Student: A phenylalanine sits on a strand of this bacterial ATPase, among the nonpolar side chains of the site for a 63-residue minibinder.

The target sequence, possibly a single domain, is: MDELIAELKKRVDFKKTLVIGDVVLIAADDPQMLAFAVVTDISRDSSRKDEWWHVKMQMLSVPLQAMTWTLRMEQMCGLEMFTMGGKNRFMAPVRISYGDVVEKPPGKDGSQGKRNKKDLPGLRIVK

The starting binder is: SSLVLRTAERIAEGNPEFREFMEEYMSQGAEGMSEEELEEKAELGTQAYLQKLLKEIKEEKQQ

Predicted complex (target, then binder):
């Protein structure tokens, strides 16, 4: 797992902080797999003395899966690997835009963008 | 739901390797697809990218 994480950091542009709306990359052992998830909520676990966070996310799988993981800041930001059910896990936020300074996302005005592209470069969505 | 398409776009804005892969993947066979079919194709393409990345990392370690 440590070697996989080191190589992932060379190939994927990770960022140091996690906020609601971010995308995380999750790495798992046994079976070894990678997945993206979208963070939908972060809340403090008030039942614990130490700082633990409930991280709600939507796993980009077929079908989409909602999940909640309870993690420390170091774990959810990729500074520390962790285990779940006796299996190793790594999670870190991925840099999702160089335009994080985009102050007015086009879709926020309630305007629905056109997604009517037949032979899609579907990743060049006009906002 | 367009969560997967929007999320793939956001990842591609920050990750050129993912962008290049997904642009090619989504350009093949997408003609005439419904919005739901495009969402599913994007999910499969995202998973295919991650599987390719994992395979390449494993192959580098075997050298």

How do they meet?

Tutor: Every structure and outcome here is a computed prediction, with no laboratory measurement behind it. That phenylalanine is target F36, and all three binder helices touch it, through I11, F18, T46 and L50. On the first helix, binder R10 hydrogen-bonds to the backbone of target G21. On the third, binder L54 and I57 lie against target L4. Binder E17 and E56 form salt bridges with target R11.

Student: With that design as the baseline, what does T7R/I11L do?

Tutor: It ranks far worse. Binder T7 fits against target V23, V38 and L60, whereas arginine leaves L60 and bonds to the G21 backbone. The binder shifts, and its R10 loses that same bond. Binder L11 keeps target V23 and F36 and adds V94 and I96. A long, charged residue may suit this nonpolar patch poorly, but neither substitution is tested alone.

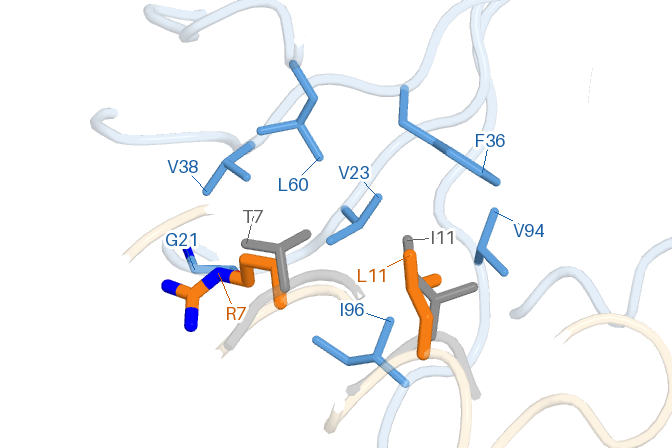
Binder I11L and T7R, with old side chains gray and new ones orange, near target G21, V23, F36 and V38 in blue. Only one of the repeated predictions is pictured each time, with dashes for its possible hydrogen bonds; the text counts only contacts that most of the models share.

Student: And L3S/R10F/M26V?

Tutor: The modelled interaction gets much weaker. Serine gives up binder L3's contact with target Q58, while the phenylalanine ring cannot hydrogen-bond to target G21 and only grazes I96. Binder V26 gains target L123, but the pose moves and binder N15 loses its backbone bonds to target D13 and R95.

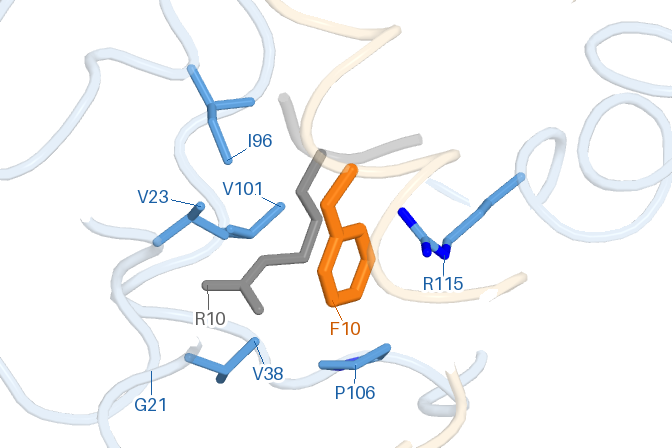
Binder R10F beside target G21, V23, V38 and I96.

Student: What about R10I/R19W?

Tutor: This mutant ranks worse. Isoleucine still touches target I96 but has no side-chain donor for G21, a plausible cost. Binder position 19 makes no lasting contact either way, and binder F18 slips off target F36.

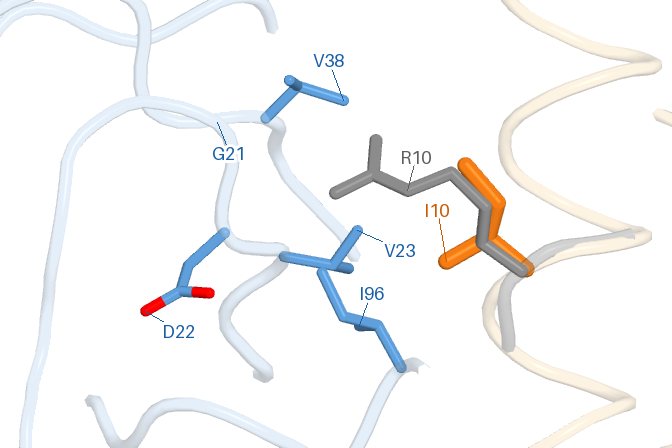
Binder R10I with target G21, D22 and I96.

Student: How does E43L/L44E/L50N fare?

Tutor: It is predicted to strengthen binding and becomes the baseline. On the third helix, binder L43 trades glutamate's contact with target V62 for L60, S61 and L64, so leucine probably suits this largely nonpolar loop. Binder position 44 still only brushes V62, and N50 keeps target L34 and F36 while dropping A35. The credit belongs to the set.

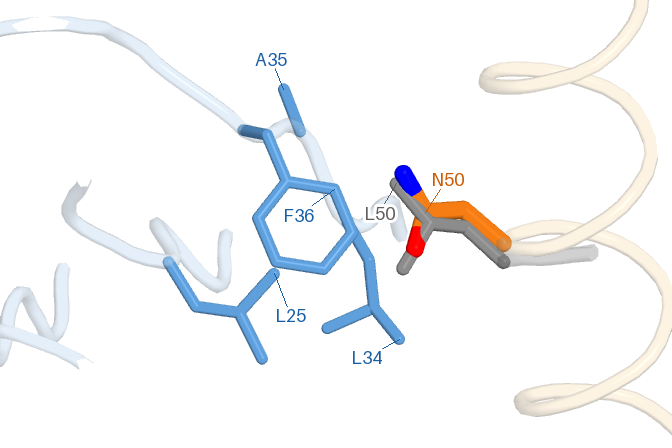
Binder L50N against target L25, L34, A35 and F36.

Student: What happens with R6K/I11V/K61Y?

Tutor: The modelled interaction gets weaker. Binder K61 now has a salt bridge to target E3, and tyrosine replaces it with packing along E3, L4 and E7. The smaller binder V11 retains target V23 and F36, and position 6 has no stable partner. Lost charge pairing or a looser fit could be responsible.

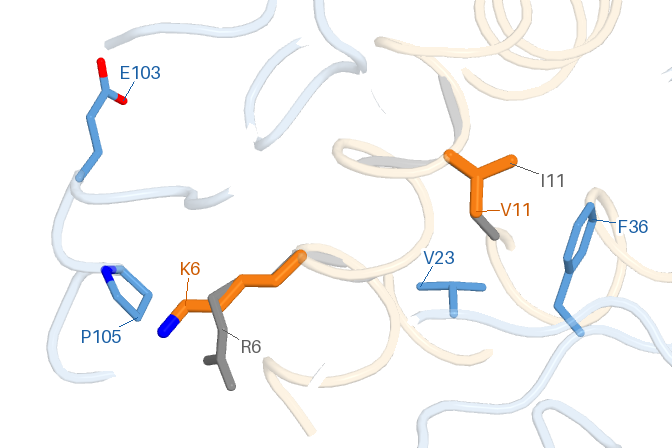
Binder I11V and R6K near target V23, F36 and E103, with the old binder overlaid on the new pose.

Student: And L5I/Y49I?

Tutor: It ranks worse. Binder position 5 has no steady contact and position 49 only skims target F36, before and after. The effect may be indirect: binder L3 loses target Q58, binder T46 loses F36, and binder E17 loses its salt bridge.

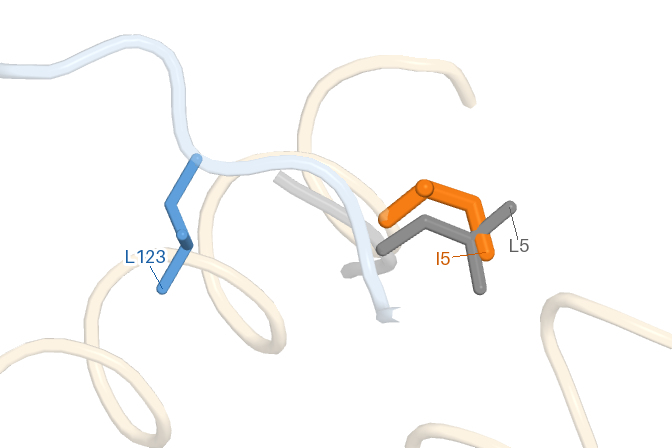
Binder L5I near target L123.

Student: What comes of R10T/N50L/L54H?

Tutor: It is predicted to destabilize the complex greatly. Threonine loses the bond to target G21. Binder L54 nestles among target L4, Q32, M33 and L34, but the more polar histidine keeps only Q32 and L34. Restoring binder L50 recovers target A35, which does not rescue the mutant.

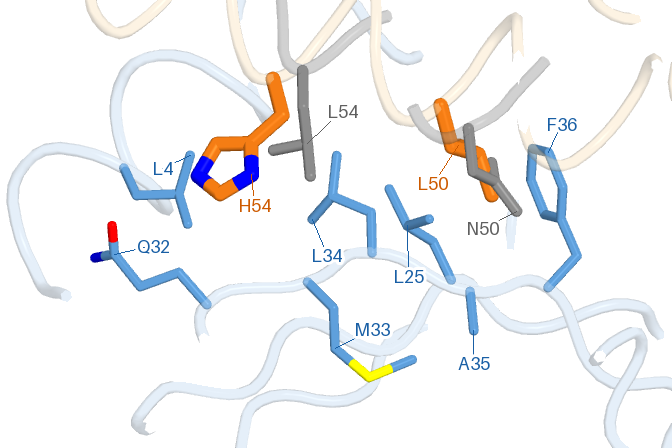
Binder L54H and N50L with target L4, Q32, L34 and F36.

Student: How about L3F/K58R?

Tutor: The modelled interaction gets stronger, and both substitutions join the baseline. Near the start of the first helix, binder F3 keeps target V38 and Q58 and also reaches L64. Binder R58 hydrogen-bonds to target Q32, which lysine hardly touches. The broader ring, the new bond or both may help.

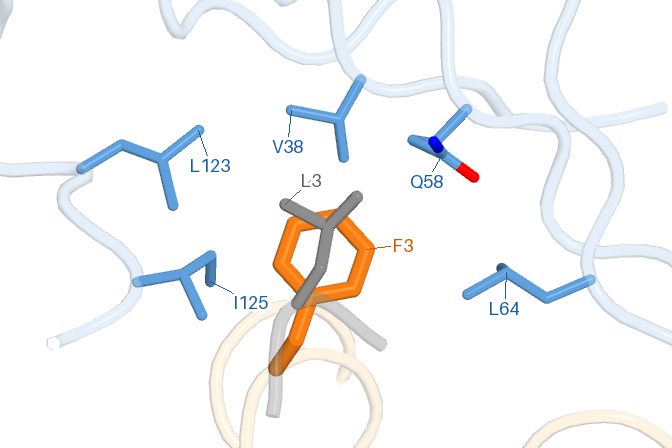
Binder L3F beside target V38, Q58 and L64.

Student: What does M33L/E59Q do?

Tutor: It ranks about the same, so the baseline stays. Neither binder position, one in a loop and one on the third helix, holds a contact with the target before or after.

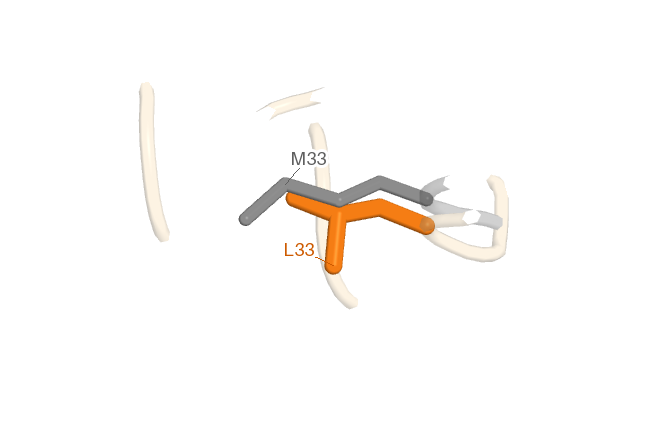
Binder M33L, with no target residue near enough to draw.

Student: And F3L/L43F/N50L?

Tutor: This combination is predicted to weaken binding. Binder L3 lacks the ring's contact with target V38, and binder F43 takes target V62 in place of L64. Binder L50 regains target A35, while binder F18 loses F36. The mutant undoes parts of both earlier gains, so no single substitution can be blamed.

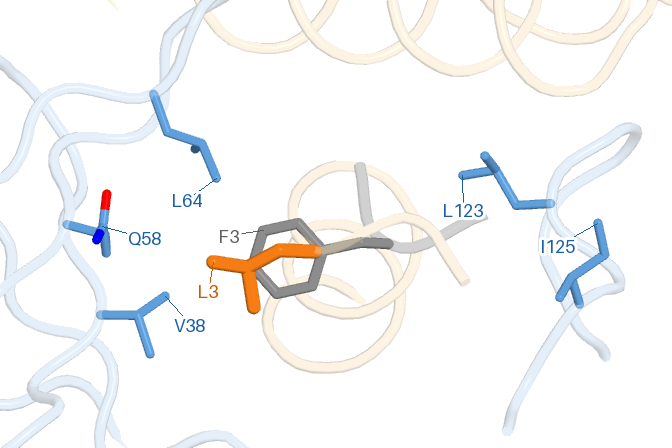
Binder F3L with target V38, Q58 and L64.

Student: Where does R6Y/R10I/I57V land?

Tutor: It ranks far worse, and the binder cannot be placed reliably, so its new contacts are unknown. In the baseline, binder R6 is peripheral, R10 bonds to target G21, and binder I57 rests on target L4, E7 and L8. Disturbing two separate anchors together may be too much.

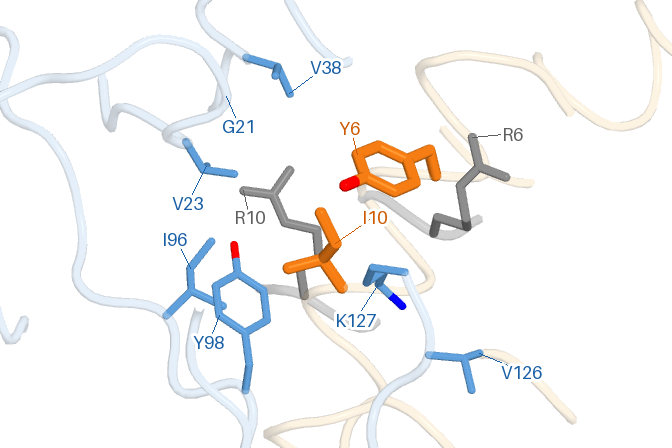
Binder R10I and R6Y with target G21, I96 and Y98.

Student: What about G14Y/F18I?

Tutor: Predicted binding is much weaker. Binder Y14 adds packing on target I96 and Y98, but binder R10 loses I96. On the second helix, isoleucine scarcely reaches target F36, and binder T46 loses it too. I infer that the added tyrosine cannot make up for poorer coverage of that ring.

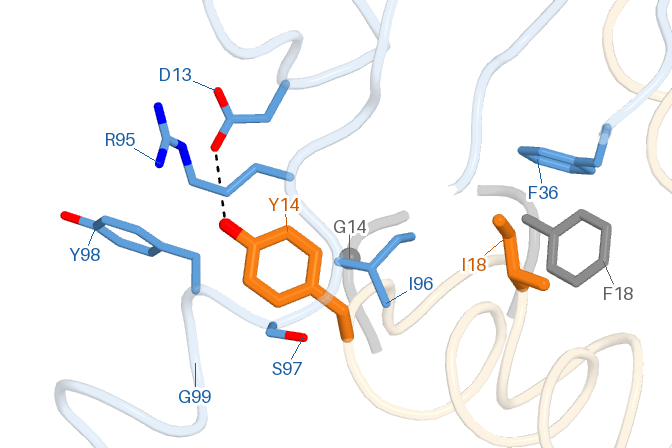
Binder G14Y and F18I near target F36, I96 and Y98.

Student: How does V4I/E17Q/E56D compare?

Tutor: The modelled interaction is essentially unchanged, and the baseline is kept. Binder I4 touches target L64 just as valine does. Neutral Q17 and shorter D56 both lose their salt bridges to target R11, but binder E60 forms one instead, which may compensate.

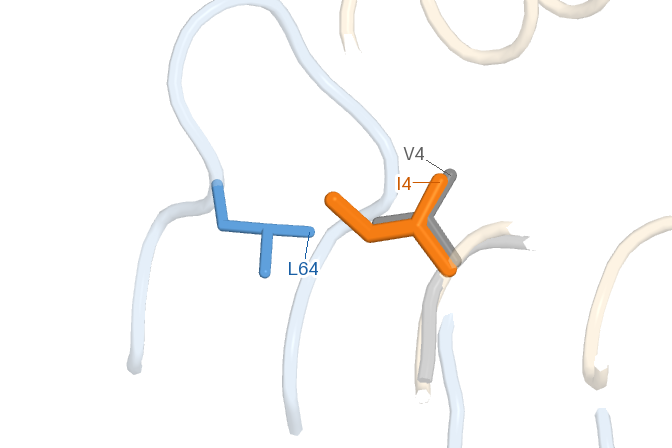
Binder V4I beside target L64, with the old binder overlaid on the new pose.

Student: And L54P/E60D?

Tutor: That pair ranks far worse. Proline loses all of binder L54's packing and, lacking a backbone NH, probably distorts the third helix. The binder moves, and its L53 leaves target R11 and L34. Binder D60 escapes the like charge of target E7, but any benefit is outweighed.

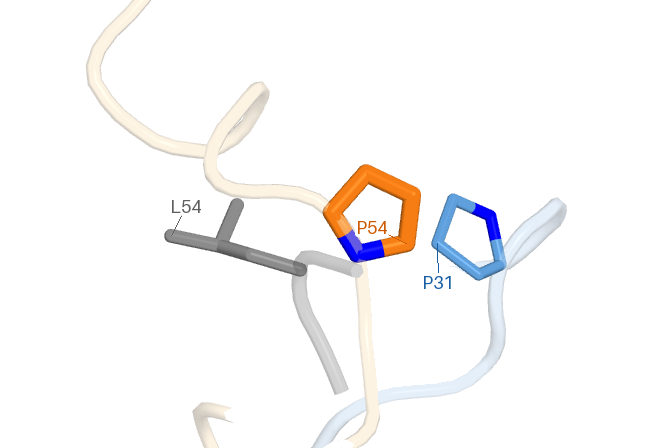
Binder L54P near target P31, with the old binder overlaid on the new pose.

Student: What is the effect of R6L/Q47T/K61H?

Tutor: It is predicted to destabilize the complex. Binder positions 6 and 47 make only glancing contacts in either form. Histidine, usually neutral, touches target E3 and E7 without lysine's salt bridge, and the pose shifts. As with K61Y, the missing charge is a reasonable suspect.

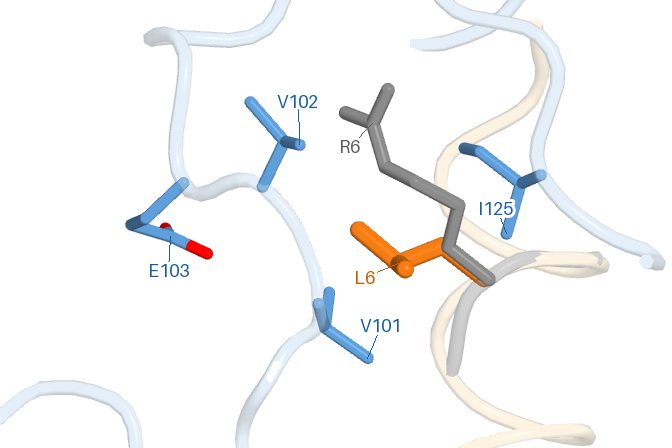
Binder R6L near target E103 and I125, with the old binder overlaid on the new pose.

Student: How does E13F/F18K/E56L do?

Tutor: The modelled interaction gets far weaker, with no trustworthy pose to inspect. Binder E13 is marginal in the baseline, but F18K puts a charge where a ring meets target F36, and E56L removes a partner of target R11. Either could contribute.

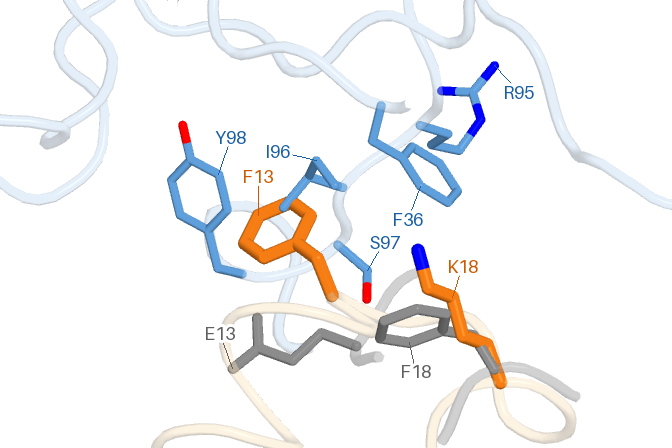
Binder E13F and F18K near target F36, I96 and S97, with the mutant overlaid on the earlier design's pose.

Student: What about S1T/E17D/E60D?

Tutor: It ranks worse. Binder position 1 stays uninvolved. The shorter D17 loses its bridge to target R11, while binder D60 gains one but remains near the negative target E7. Since a similar exchange is tolerated in V4I/E17Q/E56D, the contacts do not clearly explain this result.

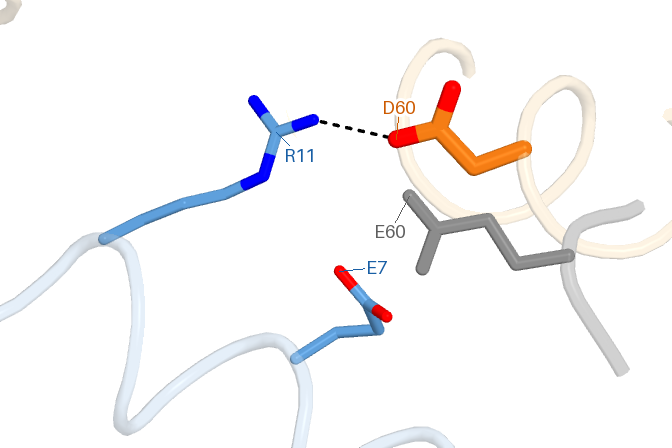
Binder E60D with target E7 and R11.

Student: And R6Q/G14D/T46Y?

Tutor: Binding is predicted to weaken. Binder Q6 makes no stable contact, while D14 touches target I96 and bonds to the S97 backbone. Binder Y46 reaches target L60 as well as F36. However, the pose shifts, binder T7 loses L60 and binder R10 loses I96, so the larger side chains may be displacing existing contacts.

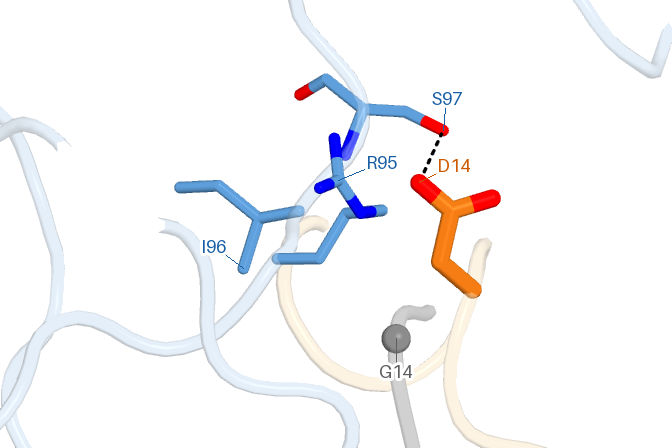
Binder G14D beside target R95, I96 and S97.

Student: Which design ranks best overall?

Tutor: The one carrying L3F/E43L/L44E/L50N/K58R, which ranks far better than the start and has a confidently predicted interface.

Its sequence is: SSFVLRTAERIAEGNPEFREFMEEYMSQGAEGMSEEELEEKALEGTQAYNQKLLKEIREEKQQ

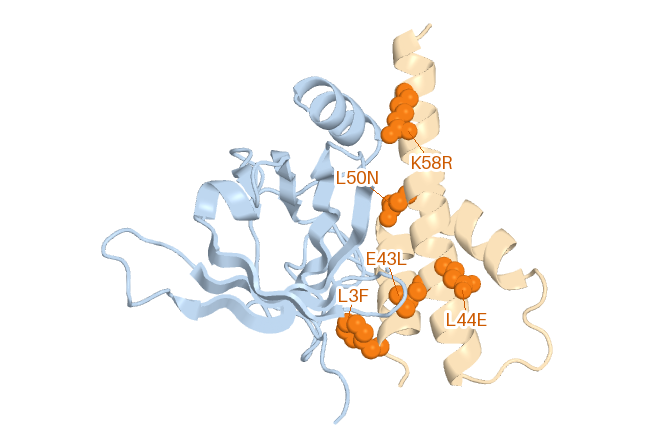
The whole final complex, with the target pale blue, the binder pale orange and side chains that differ from the start as orange spheres.

Student: So what does this target want from a binder?

Tutor: The predictions favor nonpolar packing held by a few polar contacts, though each position's role is inferred from grouped substitutions. Around target F36, they favor binder I11, an aromatic F18 and a compact T46, with asparagine accepted at 50. Binder F3 and L43 cover the region around target L64, while aliphatic L54 and I57 meet the helix bearing target L4.

Among polar residues, they favor binder R10 for the target G21 backbone, binder R58 for target Q32, binder K61 for target E3, and an acidic side chain within reach of target R11. They argue against replacing binder R10 or F18, putting histidine or proline at 54, and enlarging positions 7 or 14, where new contacts come with the loss of established ones.